A largely helical surface that mixes hydrocarbon with charge poses an awkward problem for a binder, which must cover the greasy patches without cutting the nearby charged groups off from water or a partner. Here that surface belonged to a DUF4325 domain-containing protein from Pseudomonadota, and the binder was a nanobody. All the complexes were modelled, and every effect on binding was inferred from those models rather than measured.

Target sequence: MVVKVMDHVRTASSYEDGDVIFRLILPPVMEGQRVEVDFTGITSVPSAFVNAAFVRLLEQVSLERAREVLTFVQSTRQINELIRSRFEFVEQEKKRLAGV

Starting nanobody: QVQLVESGGGLVQAGGSLRLSCAASGSISGLNIPGWYRQAPGKERELVAAIFGRDDTNYADSVKGRFTISRDNAKNTVYLQMNSLKPEDTAVYYCNFHVFDLESPGLRVTEYWGKGTPVTVSS

This is the structural model for those sequences.
Amino acid sequence: MVVKVMDHVRTASSYEDGDVIFRLILPPVMEGQRVEVDFTGITSVPSAFVNAAFVRLLEQVSLERAREVLTFVQSTRQINELIRSRFEFVEQEKKRLAGV
Amino acid sequence: QVQLVESGGGLVQAGGSLRLSCAASGSISGLNIPGWYRQAPGKERELVAAIFGRDDTNYADSVKGRFTISRDNAKNTVYLQMNSLKPEDTAVYYCNFHVFDLESPGLRVTEYWGKGTPVTVSS
Repeated sequence: MVVKVMDHVRTASSYEDGDVIFRLILPPVMEGQRVEVDFTGITSVPSAFVNAAFVRLLEQVSLERAREVLTFVQSTRQINELIRSRFEFVEQEKKRLAGV
Repeated sequence: QVQLVESGGGLVQAGGSLRLSCAASGSISGLNIPGWYRQAPGKERELVAAIFGRDDTNYADSVKGRFTISRDNAKNTVYLQMNSLKPEDTAVYYCNFHVFDLESPGLRVTEYWGKGTPVTVSS
């Protein structure tokens, strides 16, 4: 499945924009289907977008499942680093609780 | 503002079972990690079990196969089913929620703790 972000939102600049993308990708992610998120036309996104669109998936699926099925294409370093840092933060919090 | 209320603790013979419940009053929404911790006299508080998302569970080695954590998302309630109880399980059991604020850029985490429910397992 391919989701081009700019086909669904004018900008990727808010929590609400992220929610639109979240609702599109959640069903296939829960089913274990591969999802490509295409950032053509977008050079950066705020944390609110990433939190709403991608981190929120972790309410329903494991971090391992999300990493297995999600691919970010036509992306930038800023977008990739932000997504990675948000997932890594959640991963580290899980490990902190488990490793006490 | 969130309050956590534990129930289901008490005195039980070794080999017995108890089911702990922790109900969250107030608004807990979004990404969170409910868990159960315990503290025996003179010891540090330790993680017993935690559940991330729907079914990503983690257990202390000492309780694996005997205890099961579960949650009811509709009721904001987390449970600990404790089977094959041993005297070494005697402790005060606390529920906890680590709540991620998705609207916070840095995913600020807030921890909420219950007051605890004592469990005594007699030999």

Residues are numbered sequentially along each chain, without an antibody numbering scheme. Each round made replacements in the parent, the best design up to that point.

## Round 1: Position 52

The binder received serine in place of Phe52, a CDR2 residue that lay against the target's Leu58, Val90 and Lys94. The replacement was predicted to impair binding and was dropped. Serine only grazed Leu58 and Lys94, probably because it was too short and polar to cover the hydrocarbon that the ring had buried.

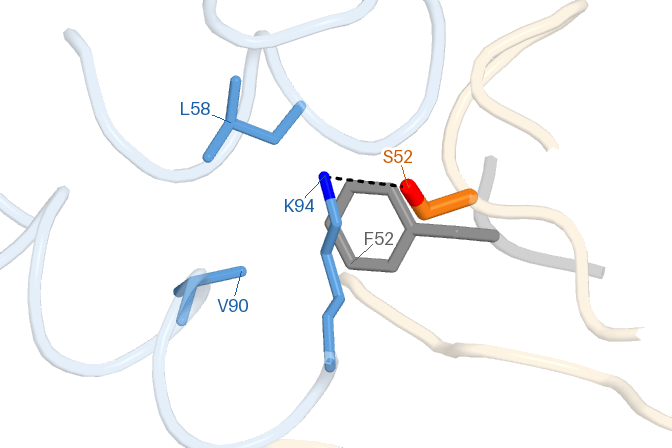
Serine in place of Phe52 near the target's Leu58, Val90 and Lys94, with the old side chain gray, the new one orange and target residues blue. Throughout, dashed lines are the polar contacts of just the one model drawn; the discussion ignores those that don't recur across predictions.

## Round 2: Position 106

Glutamine in place of Gly106 added a side chain where CDR3 only brushed the target's Arg86 and Phe89. This was predicted to be harmless, though no improvement, and the parent stayed. Glutamine made the same marginal contacts, suggesting a position at the interface's edge.

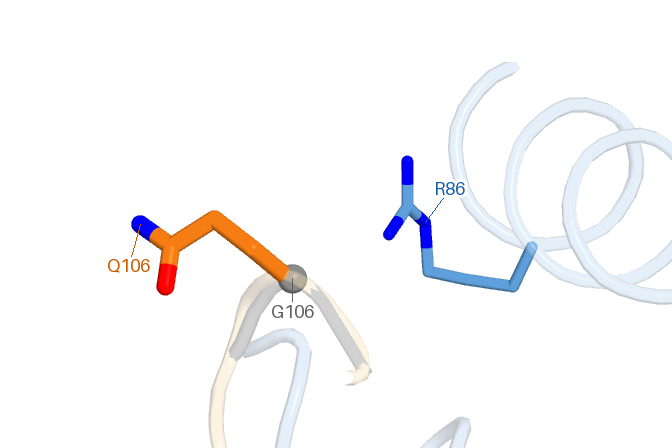
Glutamine in place of Gly106, with the target's Arg86.

## Round 3: Positions 52 and 109

Tyrosine in place of Phe52 came with leucine in place of Val109, a CDR3 residue resting on the target's Phe89 and Glu93. The variant was expected to be a weaker binder and was discarded. Tyrosine kept the target's Lys94 but lost Leu58 and Val90, while leucine left Phe89 and made only glancing contacts. Either loss of nonpolar packing could have been responsible.

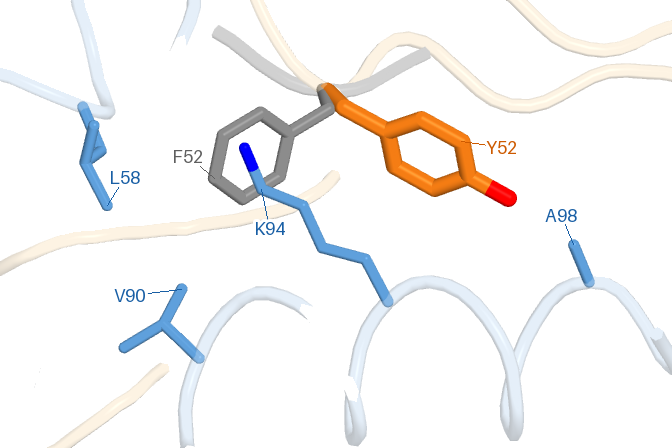
Tyrosine in place of Phe52, with the target's Leu58, Val90, Lys94 and Ala98.

## Round 4: Position 109

Isoleucine in place of Val109 lengthened the side chain facing the target's Phe89 and Glu93. Predicted binding was about the same, so valine remained. Isoleucine preserved both contacts, perhaps because it branches next to the backbone as valine does.

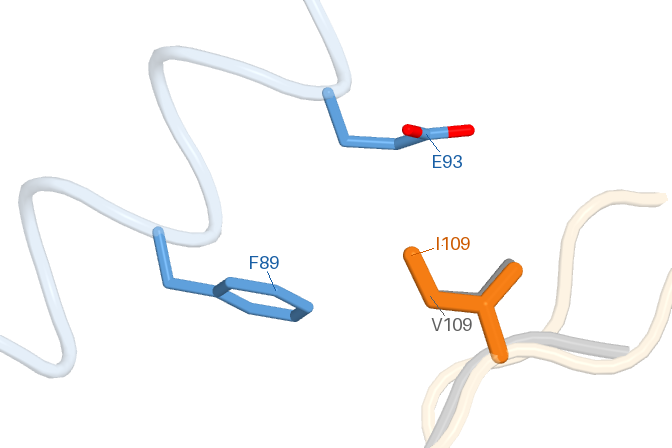
Isoleucine in place of Val109, with the target's Phe89 and Glu93.

## Round 5: Positions 100 and 102

CDR3 took tyrosine in place of Phe100 and valine in place of Leu102. The phenylalanine had contacted the target's Phe89, Val90 and Glu93; the leucine had met Val55 and Arg56, with a backbone hydrogen bond to Asn51. The pair was predicted to be harmful and was not kept. Tyrosine hydrogen-bonded to the target's Glu93 but left Val90, and valine exchanged Val55 for Tyr15. The new bond may not have repaid the lost packing, but the two effects could not be separated.

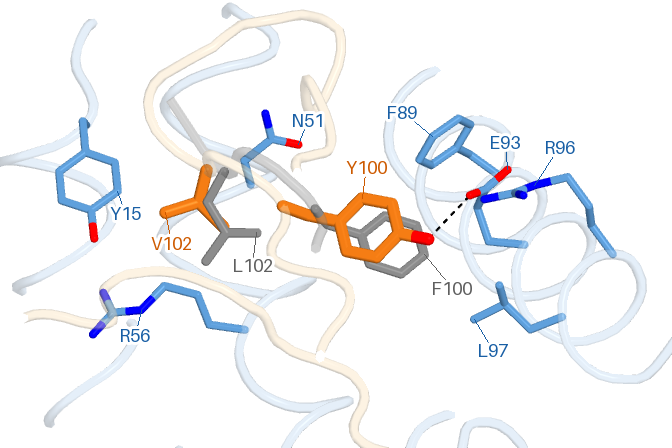
Tyrosine in place of Phe100 and valine in place of Leu102, with target residues including Tyr15, Asn51, Arg56, Phe89 and Glu93.

## Round 6: Position 32

Leucine in place of Asn32 altered a CDR1 residue with no lasting target contact. It was predicted to improve binding, and this design became the parent. The backbone of Leu32 took over a hydrogen bond to the target's Glu59 from the binder's Leu31, which shifted from the target's Val90 to Val55. The binder's Phe52 gained a backbone hydrogen bond to the target's Lys94. The benefit seemed indirect, perhaps a resettling of the loops.

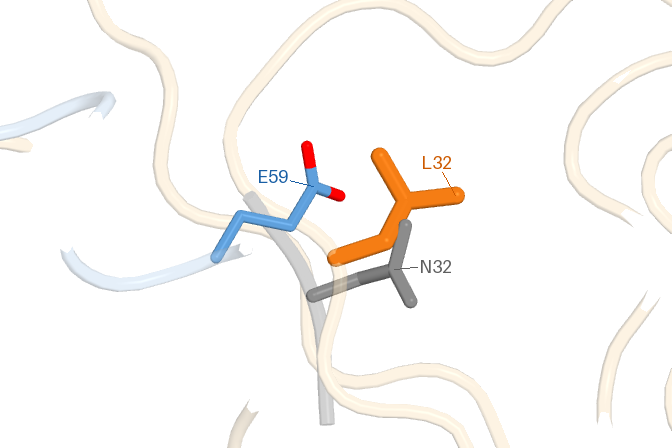
Leucine in place of Asn32, with the target's Glu59.

## Round 7: Position 33

Next came leucine in place of Ile33, which sat in CDR1 against the target's Lys94 and Leu97. The change was expected to hurt, and isoleucine stayed. Leucine touched the same residues, but the binder's Leu31 lost the target's Leu58, and Phe52 lost its backbone bond. Moving the side chain's branch point may have unsettled the neighbours.

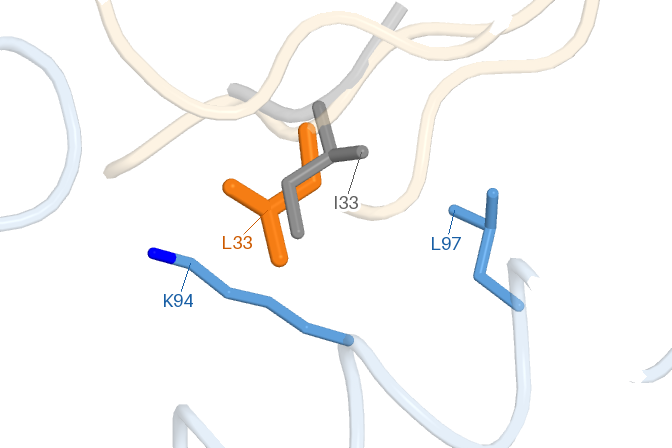
Leucine in place of Ile33, with the target's Lys94 and Leu97.

## Round 8: Positions 32 and 54

Asparagine in place of Leu32 restored the original residue, alongside isoleucine in place of Arg54 in CDR2. Leu32 had bonded to the target's Glu59, and Arg54 had rested on Gln60, bonding backbone to backbone. The combination was predicted to be neutral and was not adopted. Asn32 had no steady contact, the Glu59 bond returned to the binder's Leu31, and Ile54 kept only the packing. Isoleucine may have offset the reversion, but it was never tested alone.

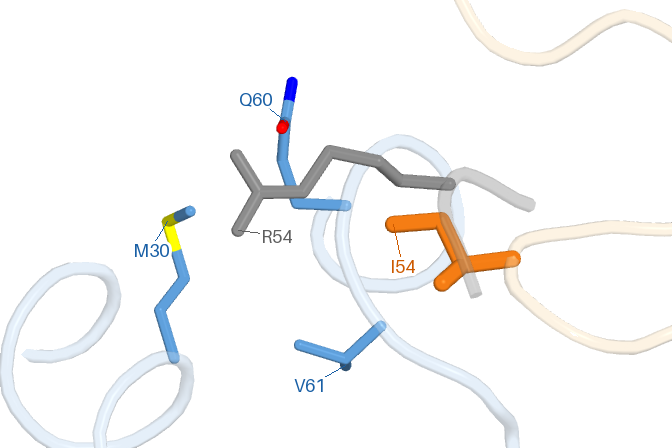
Isoleucine in place of Arg54, with the target's Met30, Gln60 and Val61.

## Round 9: Positions 52 and 105

Tryptophan in place of Phe52 was paired with isoleucine in place of Pro105. In this parent, Phe52 contacted the target's Lys94, Leu97 and Ala98, while the backbone of Pro105 in CDR3 hydrogen-bonded to Arg86. The pair was predicted to diminish binding greatly and was dropped. Tryptophan lost Ala98 and the backbone bond to Lys94, and Ile105 bonded to the target's Ser47 instead of Arg86. A bulkier ring, a looser loop or both could have been at fault.

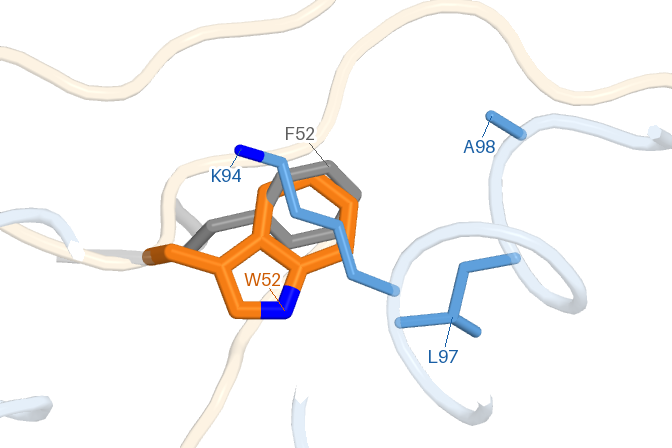
Tryptophan in place of Phe52, with the target's Lys94, Leu97 and Ala98.

## Round 10: Position 102

Tyrosine in place of Leu102 put an aromatic ring where leucine met the target's Tyr15, Asn51, Val55 and Arg56. The variant was expected to be a much weaker binder, so leucine stayed. Tyrosine kept those contacts and added a hydrogen bond to the target's Glu59. However, the binder's Leu32 lost its own bond to Glu59, Leu31 left Val55, and Phe52 lost its backbone bond. The ring may have competed with CDR1 as arranged in this parent.

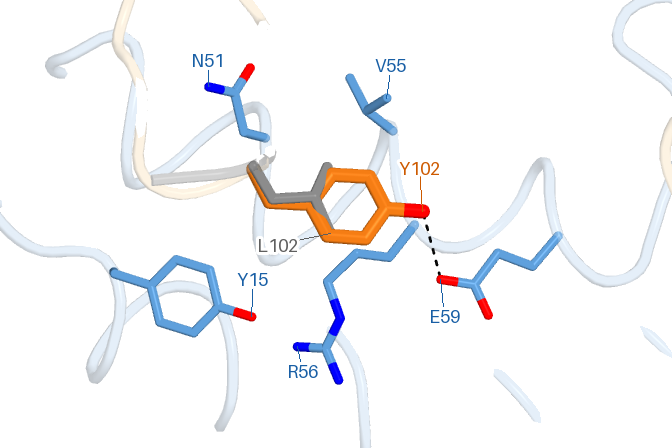
Tyrosine in place of Leu102, with the target's Tyr15, Asn51, Val55, Arg56 and Glu59.

## Round 11: Positions 102 and 107

This round put phenylalanine in place of both Leu102 and Leu107. The two CDR3 leucines shared the target's Asn51 and Val55, and Leu107 also reached Arg86 and Phe89. The replacements were predicted to impair binding and were discarded. Both rings lost Asn51: Phe102 moved toward the target's Arg86, Phe89 and Val90, and Phe107 toward Ser85. Together they may have been too bulky for the original seating.

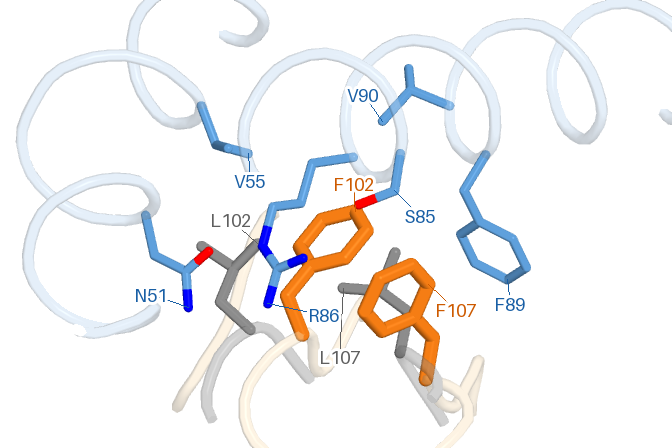
Phenylalanine in place of Leu102 and Leu107, with the old binder laid onto the new pose beside the target's Asn51, Val55, Ser85, Arg86, Phe89 and Val90.

## Round 12: Position 107

Serine in place of Leu107 shortened the side chain spanning the target's Asn51, Val55, Arg86 and Phe89. It was predicted to be very harmful and was not kept. Serine hydrogen-bonded to Arg86 and still touched Phe89, but reached neither Asn51 nor Val55. A polar bond was apparently poor compensation for a well-fitted hydrophobic group.

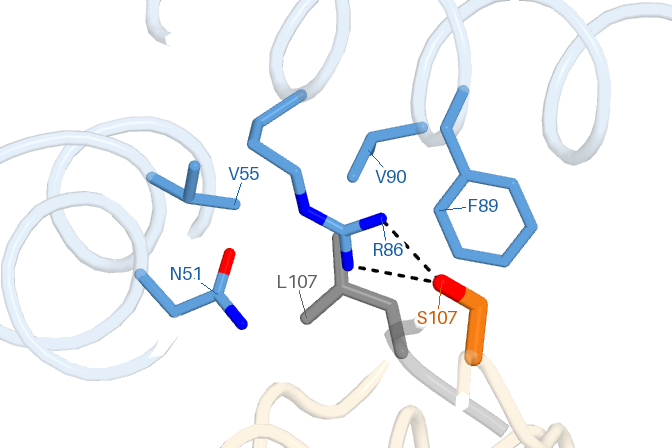
Serine in place of Leu107, with the target's Asn51, Val55, Arg86, Phe89 and Val90.

## Round 13: Position 105

Arginine in place of Pro105 changed the residue whose backbone bonded to the target's Arg86. It was expected to hurt badly, and proline remained. The new backbone bonded to both Ser47 and Arg86 of the target, yet the binder's Ile33 lost Lys94 and Leu97, as in round 9. Since both variants lacking proline fared so poorly, its ring probably helped hold CDR3 in shape.

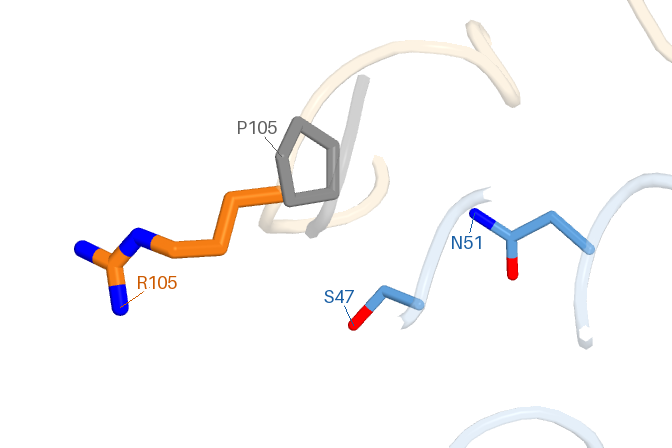
Arginine in place of Pro105, with the target's Ser47 and Asn51.

## Round 14: Positions 103 and 110

CDR3 received arginine in place of Glu103, which leaned on the target's Tyr15, and tyrosine in place of Thr110, which had no steady contact. The pair was predicted to boost binding, and both were carried forward. Arginine kept Tyr15 and formed a salt bridge with the target's Glu16, while Tyr110 found no lasting partner. Placing a positive charge by that carboxylate was a plausible cause, although neither replacement was tested alone.

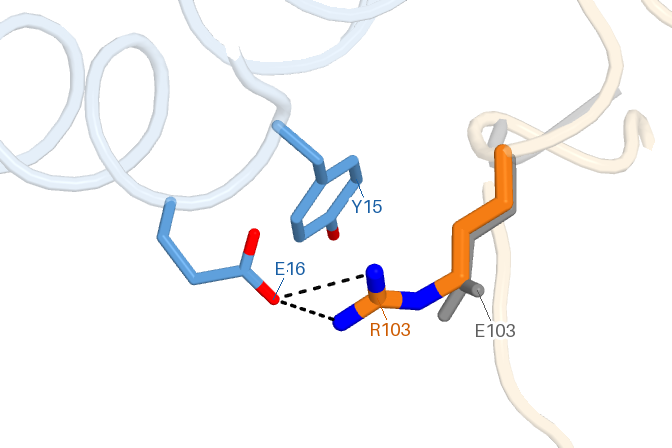
Arginine in place of Glu103, with the target's Tyr15 and Glu16.

## Round 15: Position 34

Methionine in place of Pro34 changed a CDR1 residue that made no regular contact with the target. It was predicted to be helpful and gave the next parent. Methionine made none either, but the binder's Leu31 gained the target's Arg56 and Val90, and Phe52 regained Leu58, while the backbone bonds from Leu32 and Phe52 disappeared. Removing proline's constraint may have let the loops pack differently.

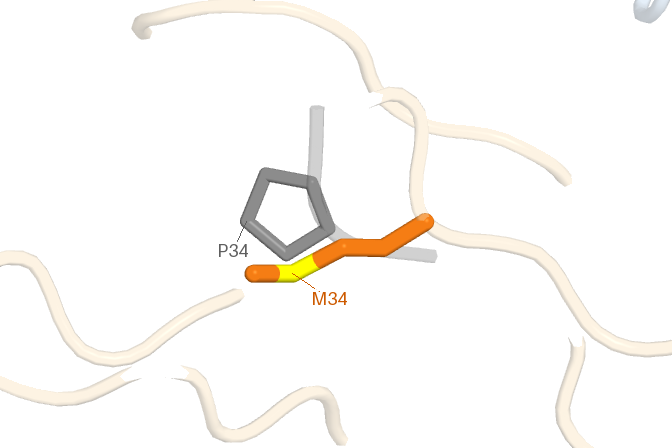
Methionine in place of Pro34, with no target residue close enough to be drawn.

## Round 16: Position 58

Phenylalanine in place of the binder's Asn58 removed a CDR2 amide that hydrogen-bonded to the backbone of the target's Ala98 and touched Gly99. The change was predicted to diminish binding and was dropped. The ring merely rested on Ala98, and the binder's Phe52 and Asp56 lost the target's Val100. Exposed backbone probably needed a polar partner, which phenylalanine could not supply.

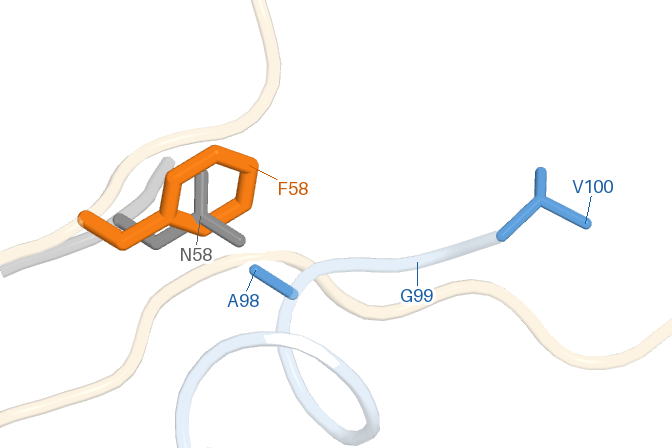
Phenylalanine in place of Asn58, with the target's Ala98, Gly99 and Val100.

## Round 17: Position 102

Tyrosine in place of Leu102 was tried in the newer parent, where leucine contacted the target's Asn51 and Arg56. This time it was predicted to be harmless, but without a gain it was not kept. Tyrosine made the same contacts as in round 10, including the bond to the target's Glu59. This parent had already lost the Leu32 and Phe52 backbone bonds, so perhaps there was less to disrupt.

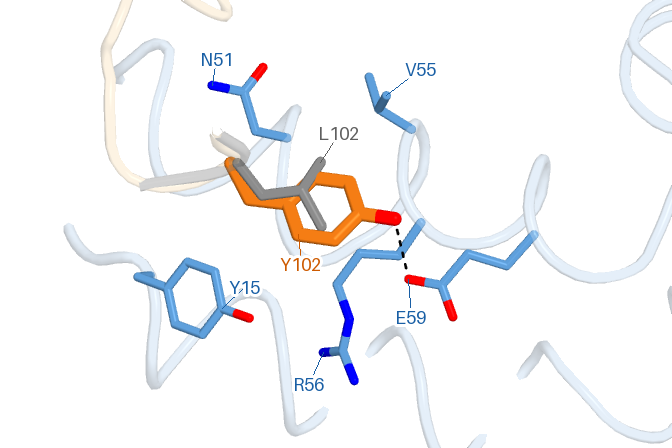
Tyrosine in place of Leu102 in the newer parent, with the target's Tyr15, Asn51, Val55, Arg56 and Glu59.

## Round 18: Position 31

Aspartate in place of Leu31 put a charge where CDR1 lay across the target's Val55, Arg56, Leu58, Glu59 and Val90. Predicted binding hardly changed, and the parent stayed. Aspartate retained only Glu59, a like charge, although the binder's Leu32 recovered its backbone bond to that residue. The contacts did not explain why so much lost packing cost so little.

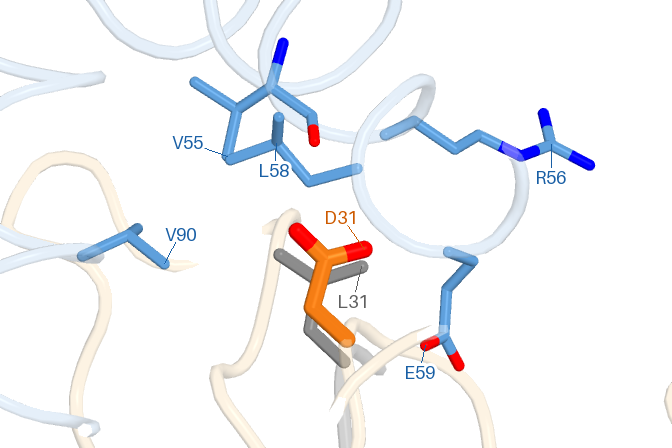
Aspartate in place of Leu31, with the target's Val55, Arg56, Leu58, Glu59 and Val90.

## What the target wanted

The best design came from round 15, carrying Leu32, Met34, Arg103 and Tyr110. Its interface was modelled with confidence, and it was expected to be a much stronger binder than the starting nanobody.

Final nanobody: QVQLVESGGGLVQAGGSLRLSCAASGSISGLLIMGWYRQAPGKERELVAAIFGRDDTNYADSVKGRFTISRDNAKNTVYLQMNSLKPEDTAVYYCNFHVFDLRSPGLRVYEYWGKGTPVTVSS

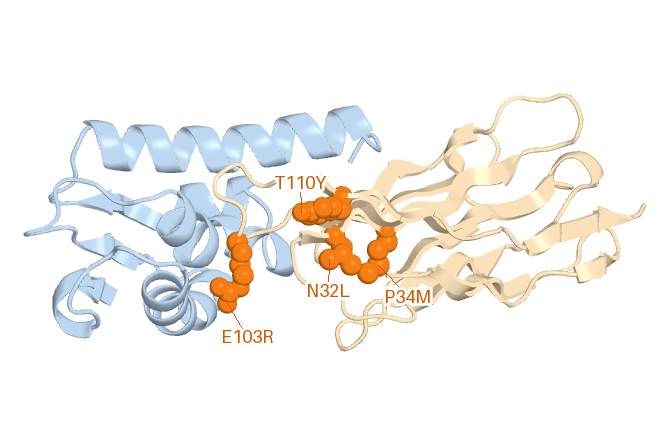
The final complex, with the target pale blue, the binder pale orange and the side chains that differ from the start as orange spheres.

The predictions favored closely fitted nonpolar side chains on the target's helices: Phe52 against Leu58, Val90 and Lys94, Ile33 against Lys94 and Leu97, and Leu107 against Asn51, Arg86 and Phe89. The binder's Phe100 covered the target's Phe89, Val90 and Glu93, though it was never varied alone. Polar groups suited the margins, with the binder's Asn58 at the backbone of the target's Ala98 and probably Arg103 beside Glu16.

Loop shape also seemed to count, since the predictions favored proline at binder position 105, methionine at 34 and leucine at 32. Positions 31 and 106 tolerated the replacements tried, position 109 accepted isoleucine, and tolerance for tyrosine at 102 depended on the parent. The models argued against small polar residues at 52 or 107, a ring at 58, leucine at 33, and accepting a new hydrogen bond at the expense of established packing.